The target is a DUF4259 domain-containing protein from Bacillota.

Target sequence: MGTWNAGIFDDDIALDIKAEFDDALAEGMTVKEATKQILESFEDVLEDDEESPIVYLALAALQLEKGEIQKNIKKKALQIIESEQGMERWEEAGAELLVQRKVILNELKRNLVQR

Starting minibinder sequence: SEEERKERIEKRRVVRSILRAVRYEIREIYLKYIKPSGDEELQRLFMERANEFMDELRAELYALIQ

Here is the predicted structure of the unmutated complex.
């Protein structure tokens, strides 16, 4: 979990986002409303440049899953992937984990570009 | 209610702060002692046990704020 796994939802922050996103939808919120609530709820994480990518990448993956990707979320996620922002955690863990993370993020990028 | 939502958000932020602090310390121990050892088995075991510890801690902290 968290530090030493490569998946988008292997991170504890991303798991919390998924849970709150799913709860918001179950309560009748739209994808857009759920996303706004997450951005407000996780403002503390968003202030950290190393960890804020976790929030945007999780939201992008969740919105893709629902077929309702927002332009601002897509743009930010693509920017993060292309600039390799916040990769230090996986780089420090070792080359194998870093490669796995890059493969996963490139797959997300491909899906975001296709819509 | 709005009050209940704000209280839930604040409690989750506290738990998140604790988990992030613990993860930071584990990461520093890894980088200072485990990674430089060059012992790949120790490195893998440390990462595996750290992940298990963080999972258990997260579960306990979220149970406390229910």
């Amino acid at each position: 979990m968290g530090t030493w796994n490569a998946g988008i939802f292997d991170d504890d922050i991303a798991l919390d986002i998924k849970a709150e996103f799913d709860d918001a939808l179950a309560e009748g919120m739209t994808v857009k409303e759920a996303t706004k609530q997450i951005l407000e709820s996780f403002e503390d994480v968003l202030e950290d440049d190393e960890e804020s990518p976790i929030v945007y990448l999780a939201l992008a993956a969740l919105q893709l899953e629902k077929g309702e990707i927002q332009k601002n979320i897509k743009k930010k996620a693509l920017q993060i992937i292309e600039s390799e922002q916040g990769m230090e955690r996986w780089e420090e863990a070792g080359a194998e984990l870093l490669v796995q993370r890059k493969v996963i993020l490139n797959e997300l990028k491909r899906n975001l570009v296709q819509r | 209610s709005e009050e209940e939502r704000k209280e839930r958000i604040e409690k989750r932020r506290v738990v998140r702060s604790i988990l992030r602090a613990v993860r930071y310390e584990i990461r520093e121990i890894y980088l200072k002692y485990i990674k430089p050892s060059g012992d790949e088995e120790l490195q893998r075991l440390f990462m595996e046990r750290a992940n298990e510890f963080m999972d258990e801690l997260r579960a306990e902290l979220y149970a406390l704020i229910q």

Every structure and outcome here is a computed prediction, and none has been confirmed by experiment.

A50, in the binder's second helix, rests against the target's W4. Would A50L tighten or loosen the predicted grip on the target?

Result: Loosen it. The model can no longer place the binder with confidence, so A50 stays. Leucine probably needs more room than the tryptophan leaves.

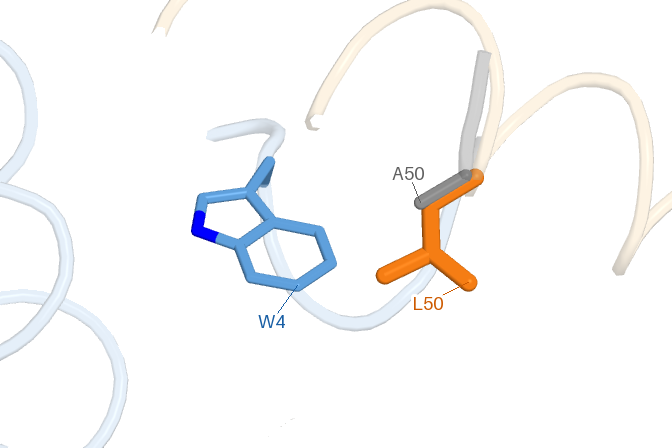
A50L beside the target's W4, with the variant laid onto the earlier pose, the old side chain gray, the new one orange and the target blue. These views use one predicted model apiece and draw its polar contacts as dashes; the text follows the consensus of the predictions, so the two can differ.

Does D55E, which lengthens a second-helix acid lying against the target's M1, render the binder less effective at binding?

Result: No; it is predicted to be about equally effective, and D55 stays. E55 makes no lasting contact, and the binder's M47 leaves the target's W4. The target's M1 instead meets the binder's R23, I26 and R27, which may offset those losses.

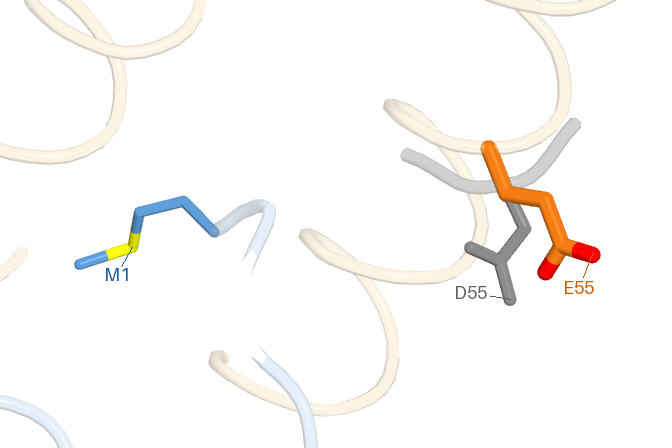
D55E near the target's M1.

Y24, in the binder's first helix, has no stable contact with the target. Is Y24K expected to improve, impair or maintain binding?

Result: It likely improves binding, and the swap is carried forward. K24 makes no stable contact either, so the contacts do not explain the gain.

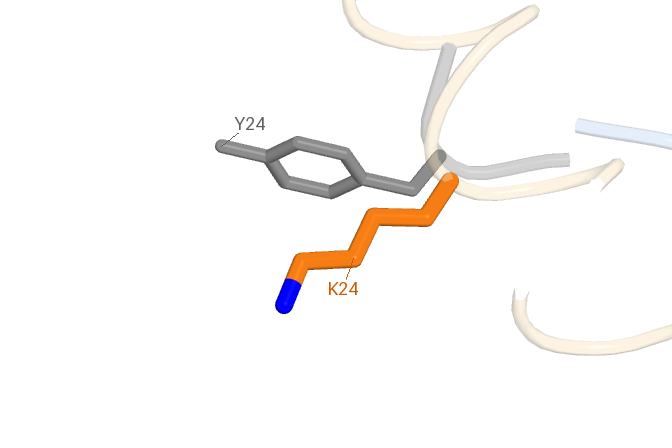
Y24K, with no target residue near enough to draw.

The binder's first-helix K35 lies against the target's E92 and hydrogen-bonds to its backbone. Would K35V tighten or loosen the modelled grip?

Result: Loosen it, so K35 stays. Valine loses touch with the target, and the binder's Y30 and F46 come away from the target's W4. A long side chain that donates a hydrogen bond seems to help hold this end of the interface in place.

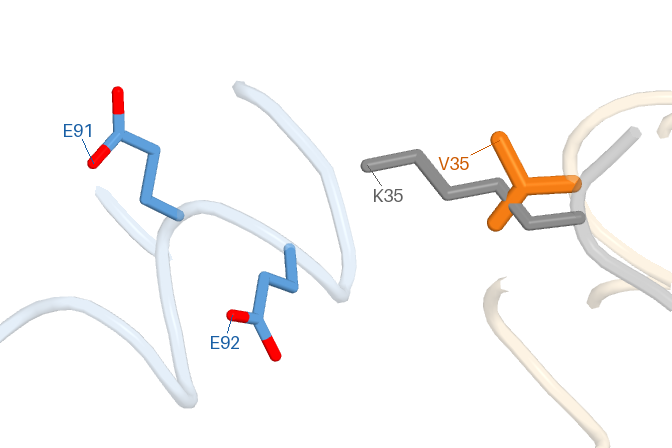
K35V near the target's E91 and E92.

S17, in the first helix, only grazes the target's D44. Does S17N make the binder less effective?

Result: No, it is predicted to be more effective, and N17 joins the best design so far. Asparagine hydrogen-bonds to D44, which may account for the gain in this setting. The binder does give up R13's hydrogen bond to the target's S41 backbone and R20's salt bridge to the target's D48.

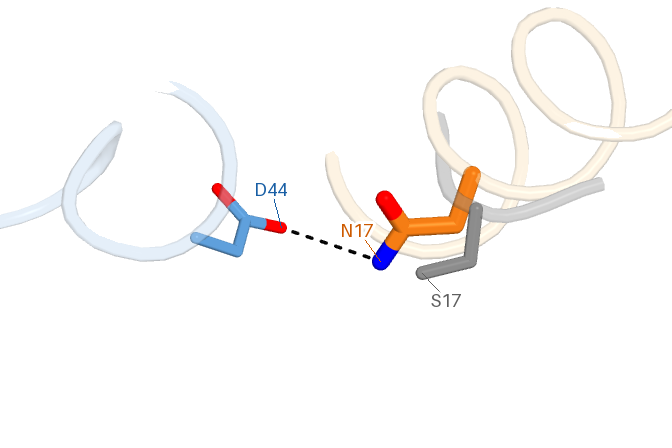
S17N beside the target's D44.

The binder's second-helix M47 nestles against the target's W4 and A93. What is the estimate for M47I: improved, impaired or maintained binding?

Result: Likely maintained, and the swap is not adopted here. Isoleucine touches the same residues, suggesting that either hydrophobic side chain can cover this patch.

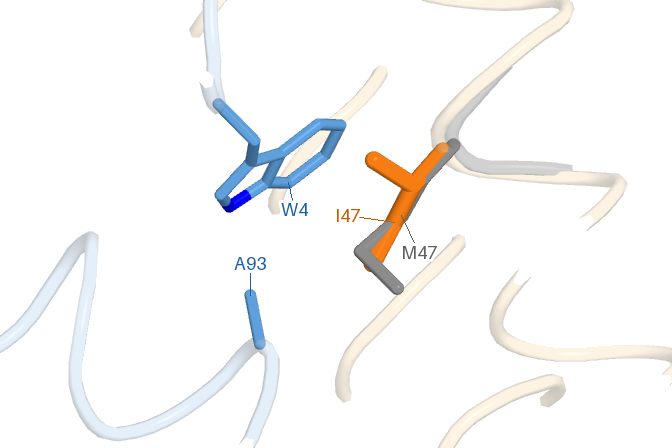
M47I against the target's W4 and A93.

Would Q43L, at a second-helix position with no lasting target contact, tighten or loosen the grip?

Result: Neither, the model suggests, and Q43 stays. Leucine also sits clear of the target. The binder's D55 gains a hydrogen bond to the target's G2 backbone, with no evident benefit.

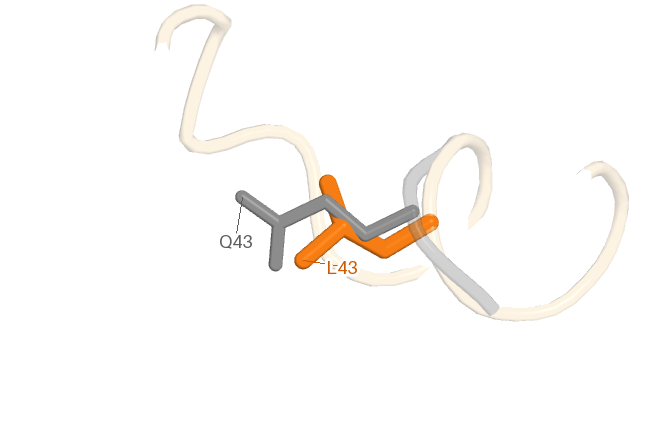
Q43L, with no target residue close enough to show.

R20, in the binder's first helix, lies against the target's I13 and V45 and forms salt bridges with its D44 and E51. Does R20V leave the binder less effective?

Result: Yes, less effective in the prediction, so R20 stays. Valine keeps only the contact with I13. The binder's N17 also loses its bond to D44, and the binder's R16 replaces R58 at the target's D16. Arginine probably suits this site because its stem covers hydrophobic residues while its charged tip reaches the acids.

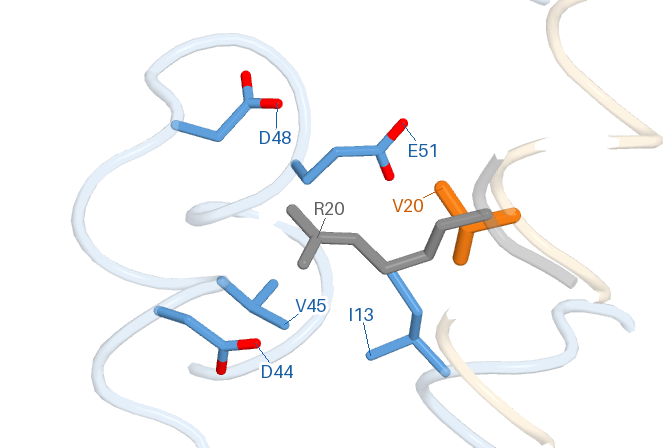
R20V among the target's I13, D44, V45, D48 and E51.

The binder's N17 hydrogen-bonds to the target's D44. Should N17Q improve, impair or maintain predicted binding?

Result: It likely impairs binding, and N17 is retained. Glutamine merely brushes D44. It carries the same amide, but an extra carbon may put that group out of position.

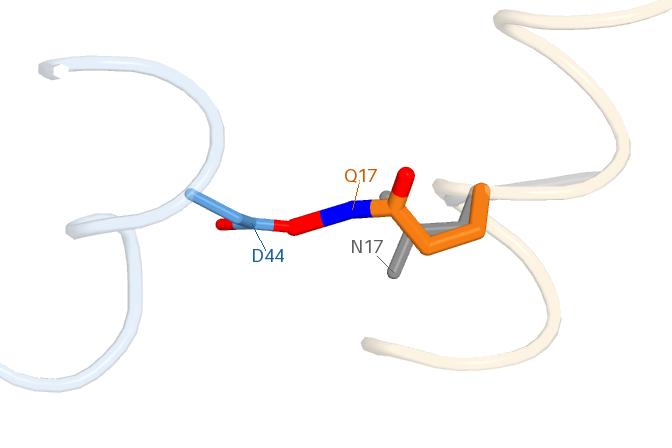
N17Q near the target's D44.

In the first helix, E3 makes no stable target contact, while R5 forms a salt bridge with the target's E27, touches its M29 and hydrogen-bonds to its Q37. The second-helix M47 rests on the target's W4 and A93. Would E3L/R5F/M47I tighten or loosen the grip?

Result: Tighten it, by the model's estimate, and all three swaps are carried forward. F5 spreads across the target's D23, A24, E27, M29 and Q37, while L3 stays clear and I47 keeps methionine's partners. Nearby, the binder's R8 loses its salt bridge to E27. The ring's broad packing is a plausible source of the gain, but these swaps come together, so none can claim it alone.

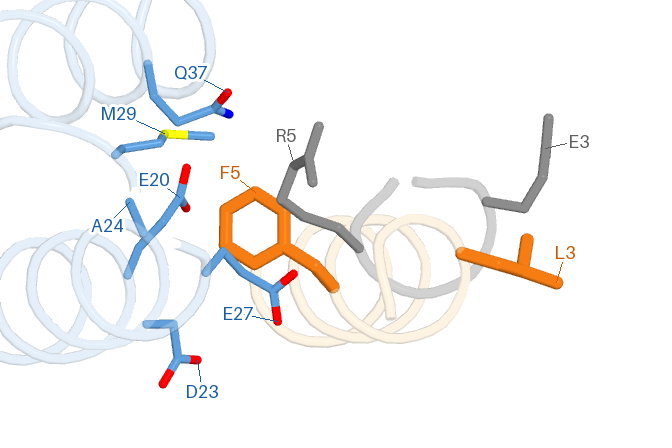
R5F and E3L, with the target's E20, D23, A24, E27, M29 and Q37.

Along the binder's first helix, R8 pairs with the target's D23 and N17 hydrogen-bonds to its D44. R27 lies against the target's T3, W4 and R89 and forms salt bridges with its E50 and E92. Does R8W/N17M/R27L render the binder less effective?

Result: Yes, far less effective as modelled, and the swaps are dropped. W8 settles on the target's E20, M17 has no stable partner, and L27 only grazes W4 and E92. The binder's F5 also slips off D23, A24 and E27. Stripping charged and polar groups from an acidic surface is probably costly, though the blame cannot be divided among the swaps.

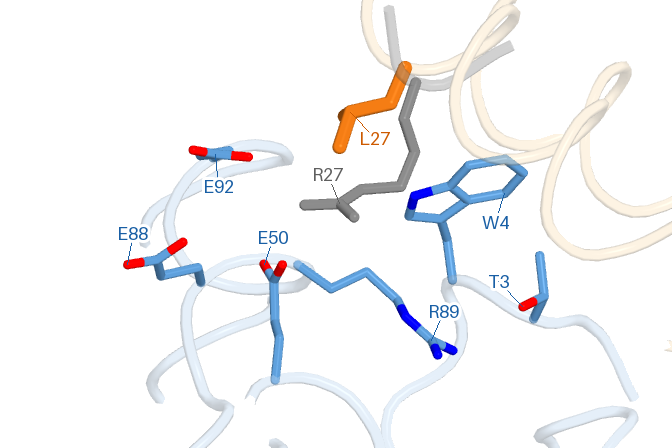
R27L near the target's T3, W4, E50, E88, R89 and E92.

The binder's Q43 still has no lasting target contact. On the present best design, is Q43L expected to improve, impair or maintain binding?

Result: It likely maintains binding, and Q43 again stays. Leucine finds no partner, and the target's D16 simply trades a salt bridge with the binder's R16 for one with R58.

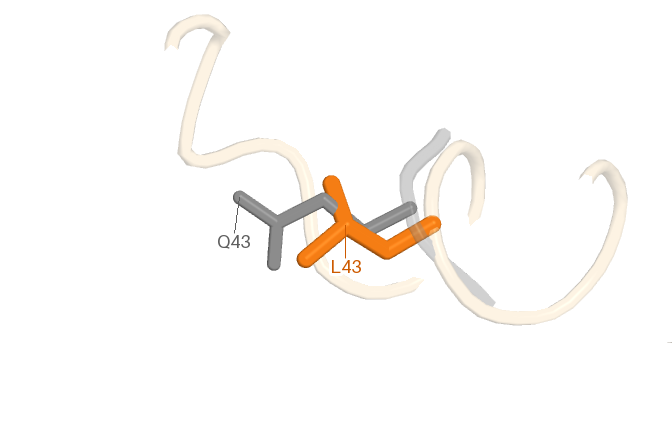
Q43L, with no target residue in drawing range.

The binder's F5 covers the target's D23, A24, E27, M29 and Q37. Would adding a hydroxyl with F5Y tighten or loosen the predicted grip?

Result: Loosen it, so F5 stays. Tyrosine keeps these contacts and adds a hydrogen bond to Q37, but the binder's L19 leaves the target's D12 and its Y30 stops packing against the target's E92. Accommodating the hydroxyl may shift the helix at a cost the new bond does not repay.

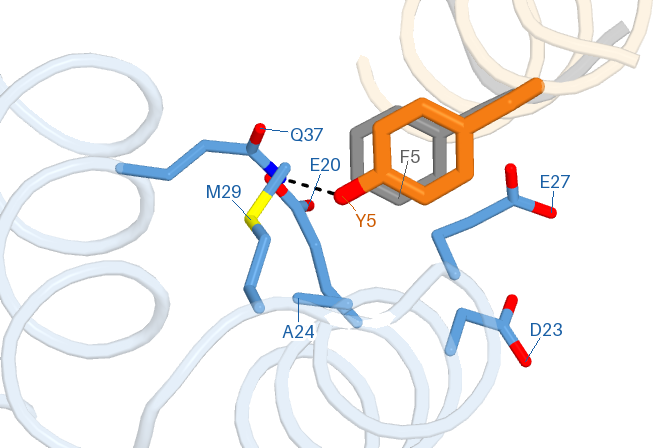
F5Y among the target's D23, A24, E27, M29 and Q37.

R16, in the binder's first helix, forms salt bridges with the target's D16 and D44, hydrogen-bonds to its S41 backbone and leans on its F42. Does R16Q make the binder less effective?

Result: Yes, the prediction is far less effective, and R16 is kept. The variant has no reliably modelled binding position. Shorter and uncharged, glutamine presumably cannot tie these acids together as arginine does.

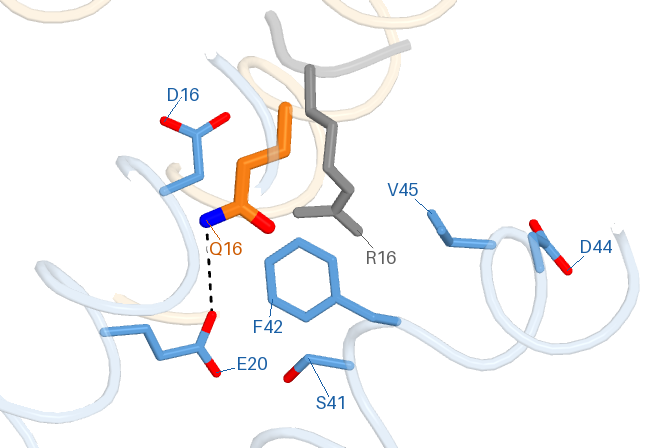
R16Q near the target's D16, E20, S41, F42, D44 and V45.

The first-helix R23 forms salt bridges with the target's D12 and E51 and touches its T3 and R89, the latter also positively charged. Is R23Q estimated to improve, impair or maintain binding?

Result: It likely improves binding, and Q23 enters the best design so far. Glutamine still touches T3 and R89 and now hydrogen-bonds to R89, while the binder's R58 picks up a salt bridge to D12. Replacing repulsion with a hydrogen bond appears to outweigh the salt bridges surrendered.

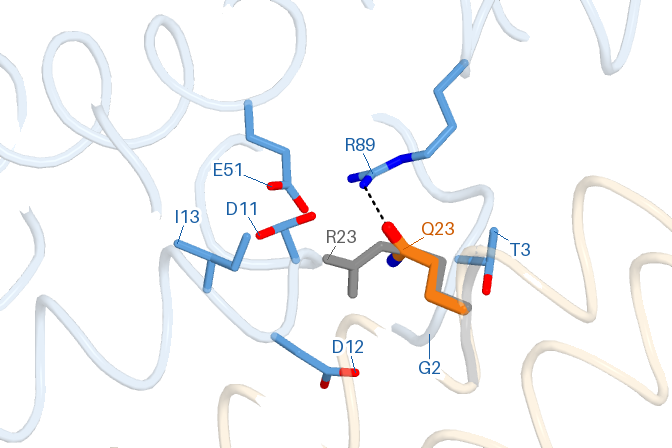
R23Q among the target's T3, D12, E51 and R89.

The binder's K24 now forms a salt bridge with the target's D48. Would K24F tighten or loosen the modelled grip?

Result: Neither, most likely, and K24 stays. Phenylalanine makes no stable contact, so the salt bridge seems to contribute little. It is therefore a poor explanation for the earlier gain from Y24K.

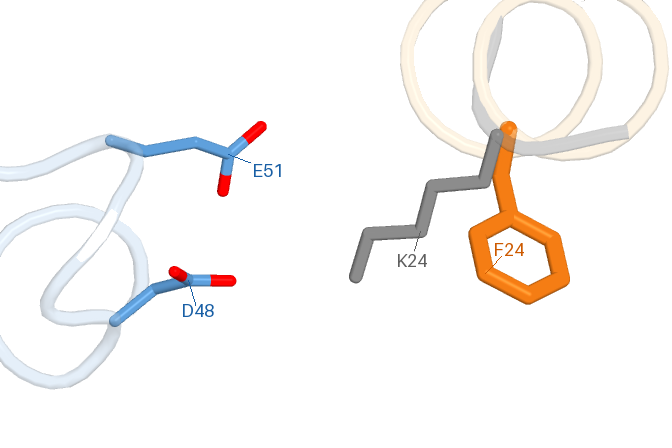
K24F near the target's D48 and E51.

Does F5N, replacing the ring that lies across the target's D23, A24, E27, M29 and Q37, render the binder less effective?

Result: Yes, it is computed to be less effective, and F5 remains. Asparagine hydrogen-bonds to Q37 but gives up the packing. Together with F5Y, this suggests that the site values a broad nonpolar ring over a bond to Q37.

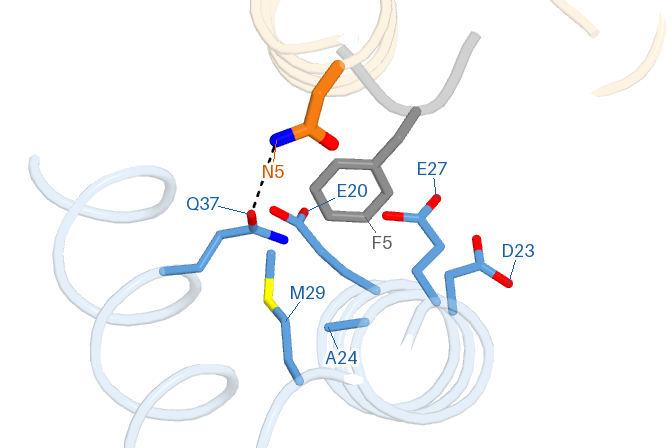
F5N near the target's D23, A24, E27, M29 and Q37.

The binder's first-helix I9 touches the target's E20, and its second-helix F46 touches the target's W4. Its R27 lies along the target's T3, W4 and R89, pairing with E50 and E92. Should I9M/R27N/F46I improve, impair or maintain predicted binding?

Result: It likely impairs binding severely, and none of the swaps is kept. M9 still meets E20, but N27 touches only the target's M1 and I46 loses contact. The binder's Q23 also loses its hold on T3 and its bond to R89. Lost salt bridges and thinner packing around W4 may both matter, although no swap is tested alone.

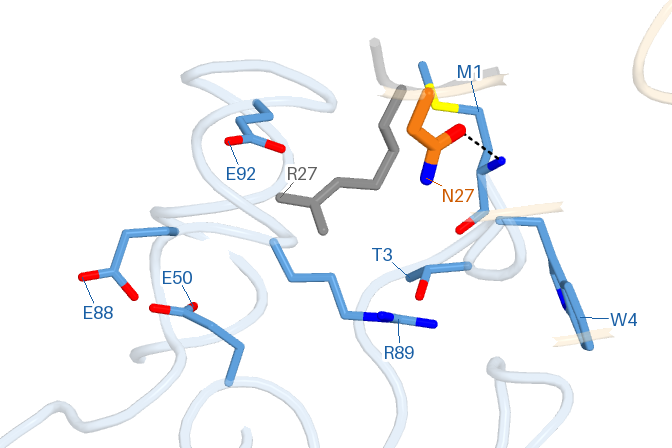
R27N near the target's M1, T3, W4, E50, R89 and E92.

In the best design so far, the binder's N17 now only skims the target's D44. Would N17F tighten or loosen the grip?

Result: Neither, by prediction, so N17 stays. Phenylalanine has no lasting target contact. With the hydrogen bond to D44 already gone, there is apparently little left to lose here.

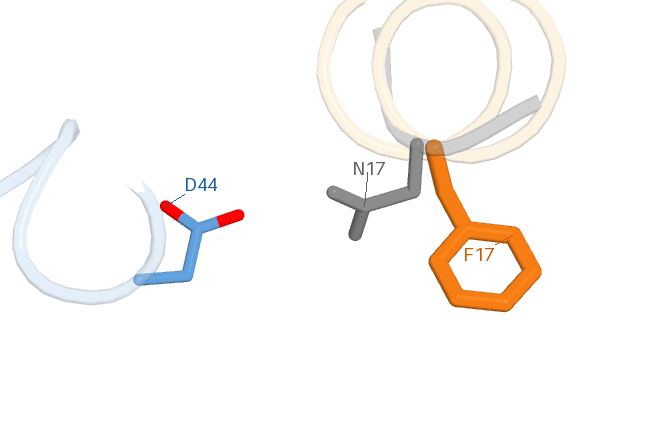
N17F near the target's D44.

The best design overall carries E3L/R5F/S17N/R23Q/Y24K/M47I. Its interface is modelled with confidence, and it is predicted to bind far better than the starting design.

Final sequence: SELEFKERIEKRRVVRNILRAVQKEIREIYLKYIKPSGDEELQRLFIERANEFMDELRAELYALIQ

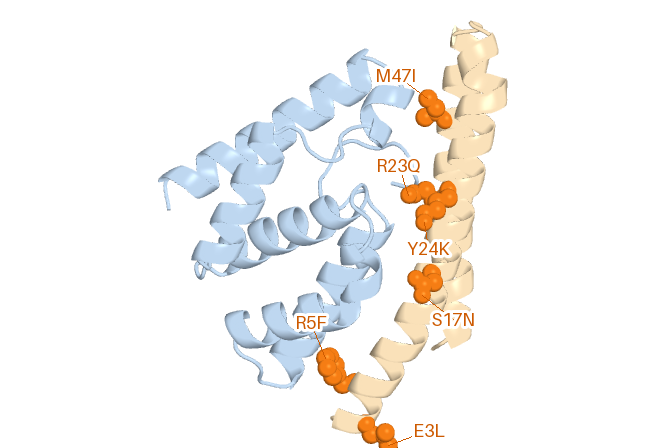
The whole final complex, with the target pale blue, the binder pale orange and side chains that differ from the start as orange spheres.

What does this target want from a binder? The predictions favor long, positively charged side chains facing its acids: binder R16 at the target's D16 and D44, and binder R20 at its D44 and E51. Binder R27, reaching the target's E50 and E92, also looks worth keeping, though it is only ever replaced alongside other swaps. Lysine is favored at binder position 35, where it reaches the target's E92 backbone. Position 23 is the exception, since beside the target's R89 a neutral glutamine fares better than arginine.

The predictions also favor well-fitted nonpolar packing. Phenylalanine at binder position 5 covers the patch around the target's A24 and M29. The target's W4 is surrounded by the binder's I26, Y30, F46, I47 and A50, with methionine or isoleucine acceptable at 47 and small alanine preferred at 50. Binder position 43 tolerates leucine, while the benefits seen at 17 and 24 seem to depend on context.

What the predictions advise against is crowding the target's W4, facing its R89 with a like charge at binder position 23, shortening the binder's anchoring side chains at 16, 20 and 35, or adding polar groups at binder position 5 for the sake of a hydrogen bond.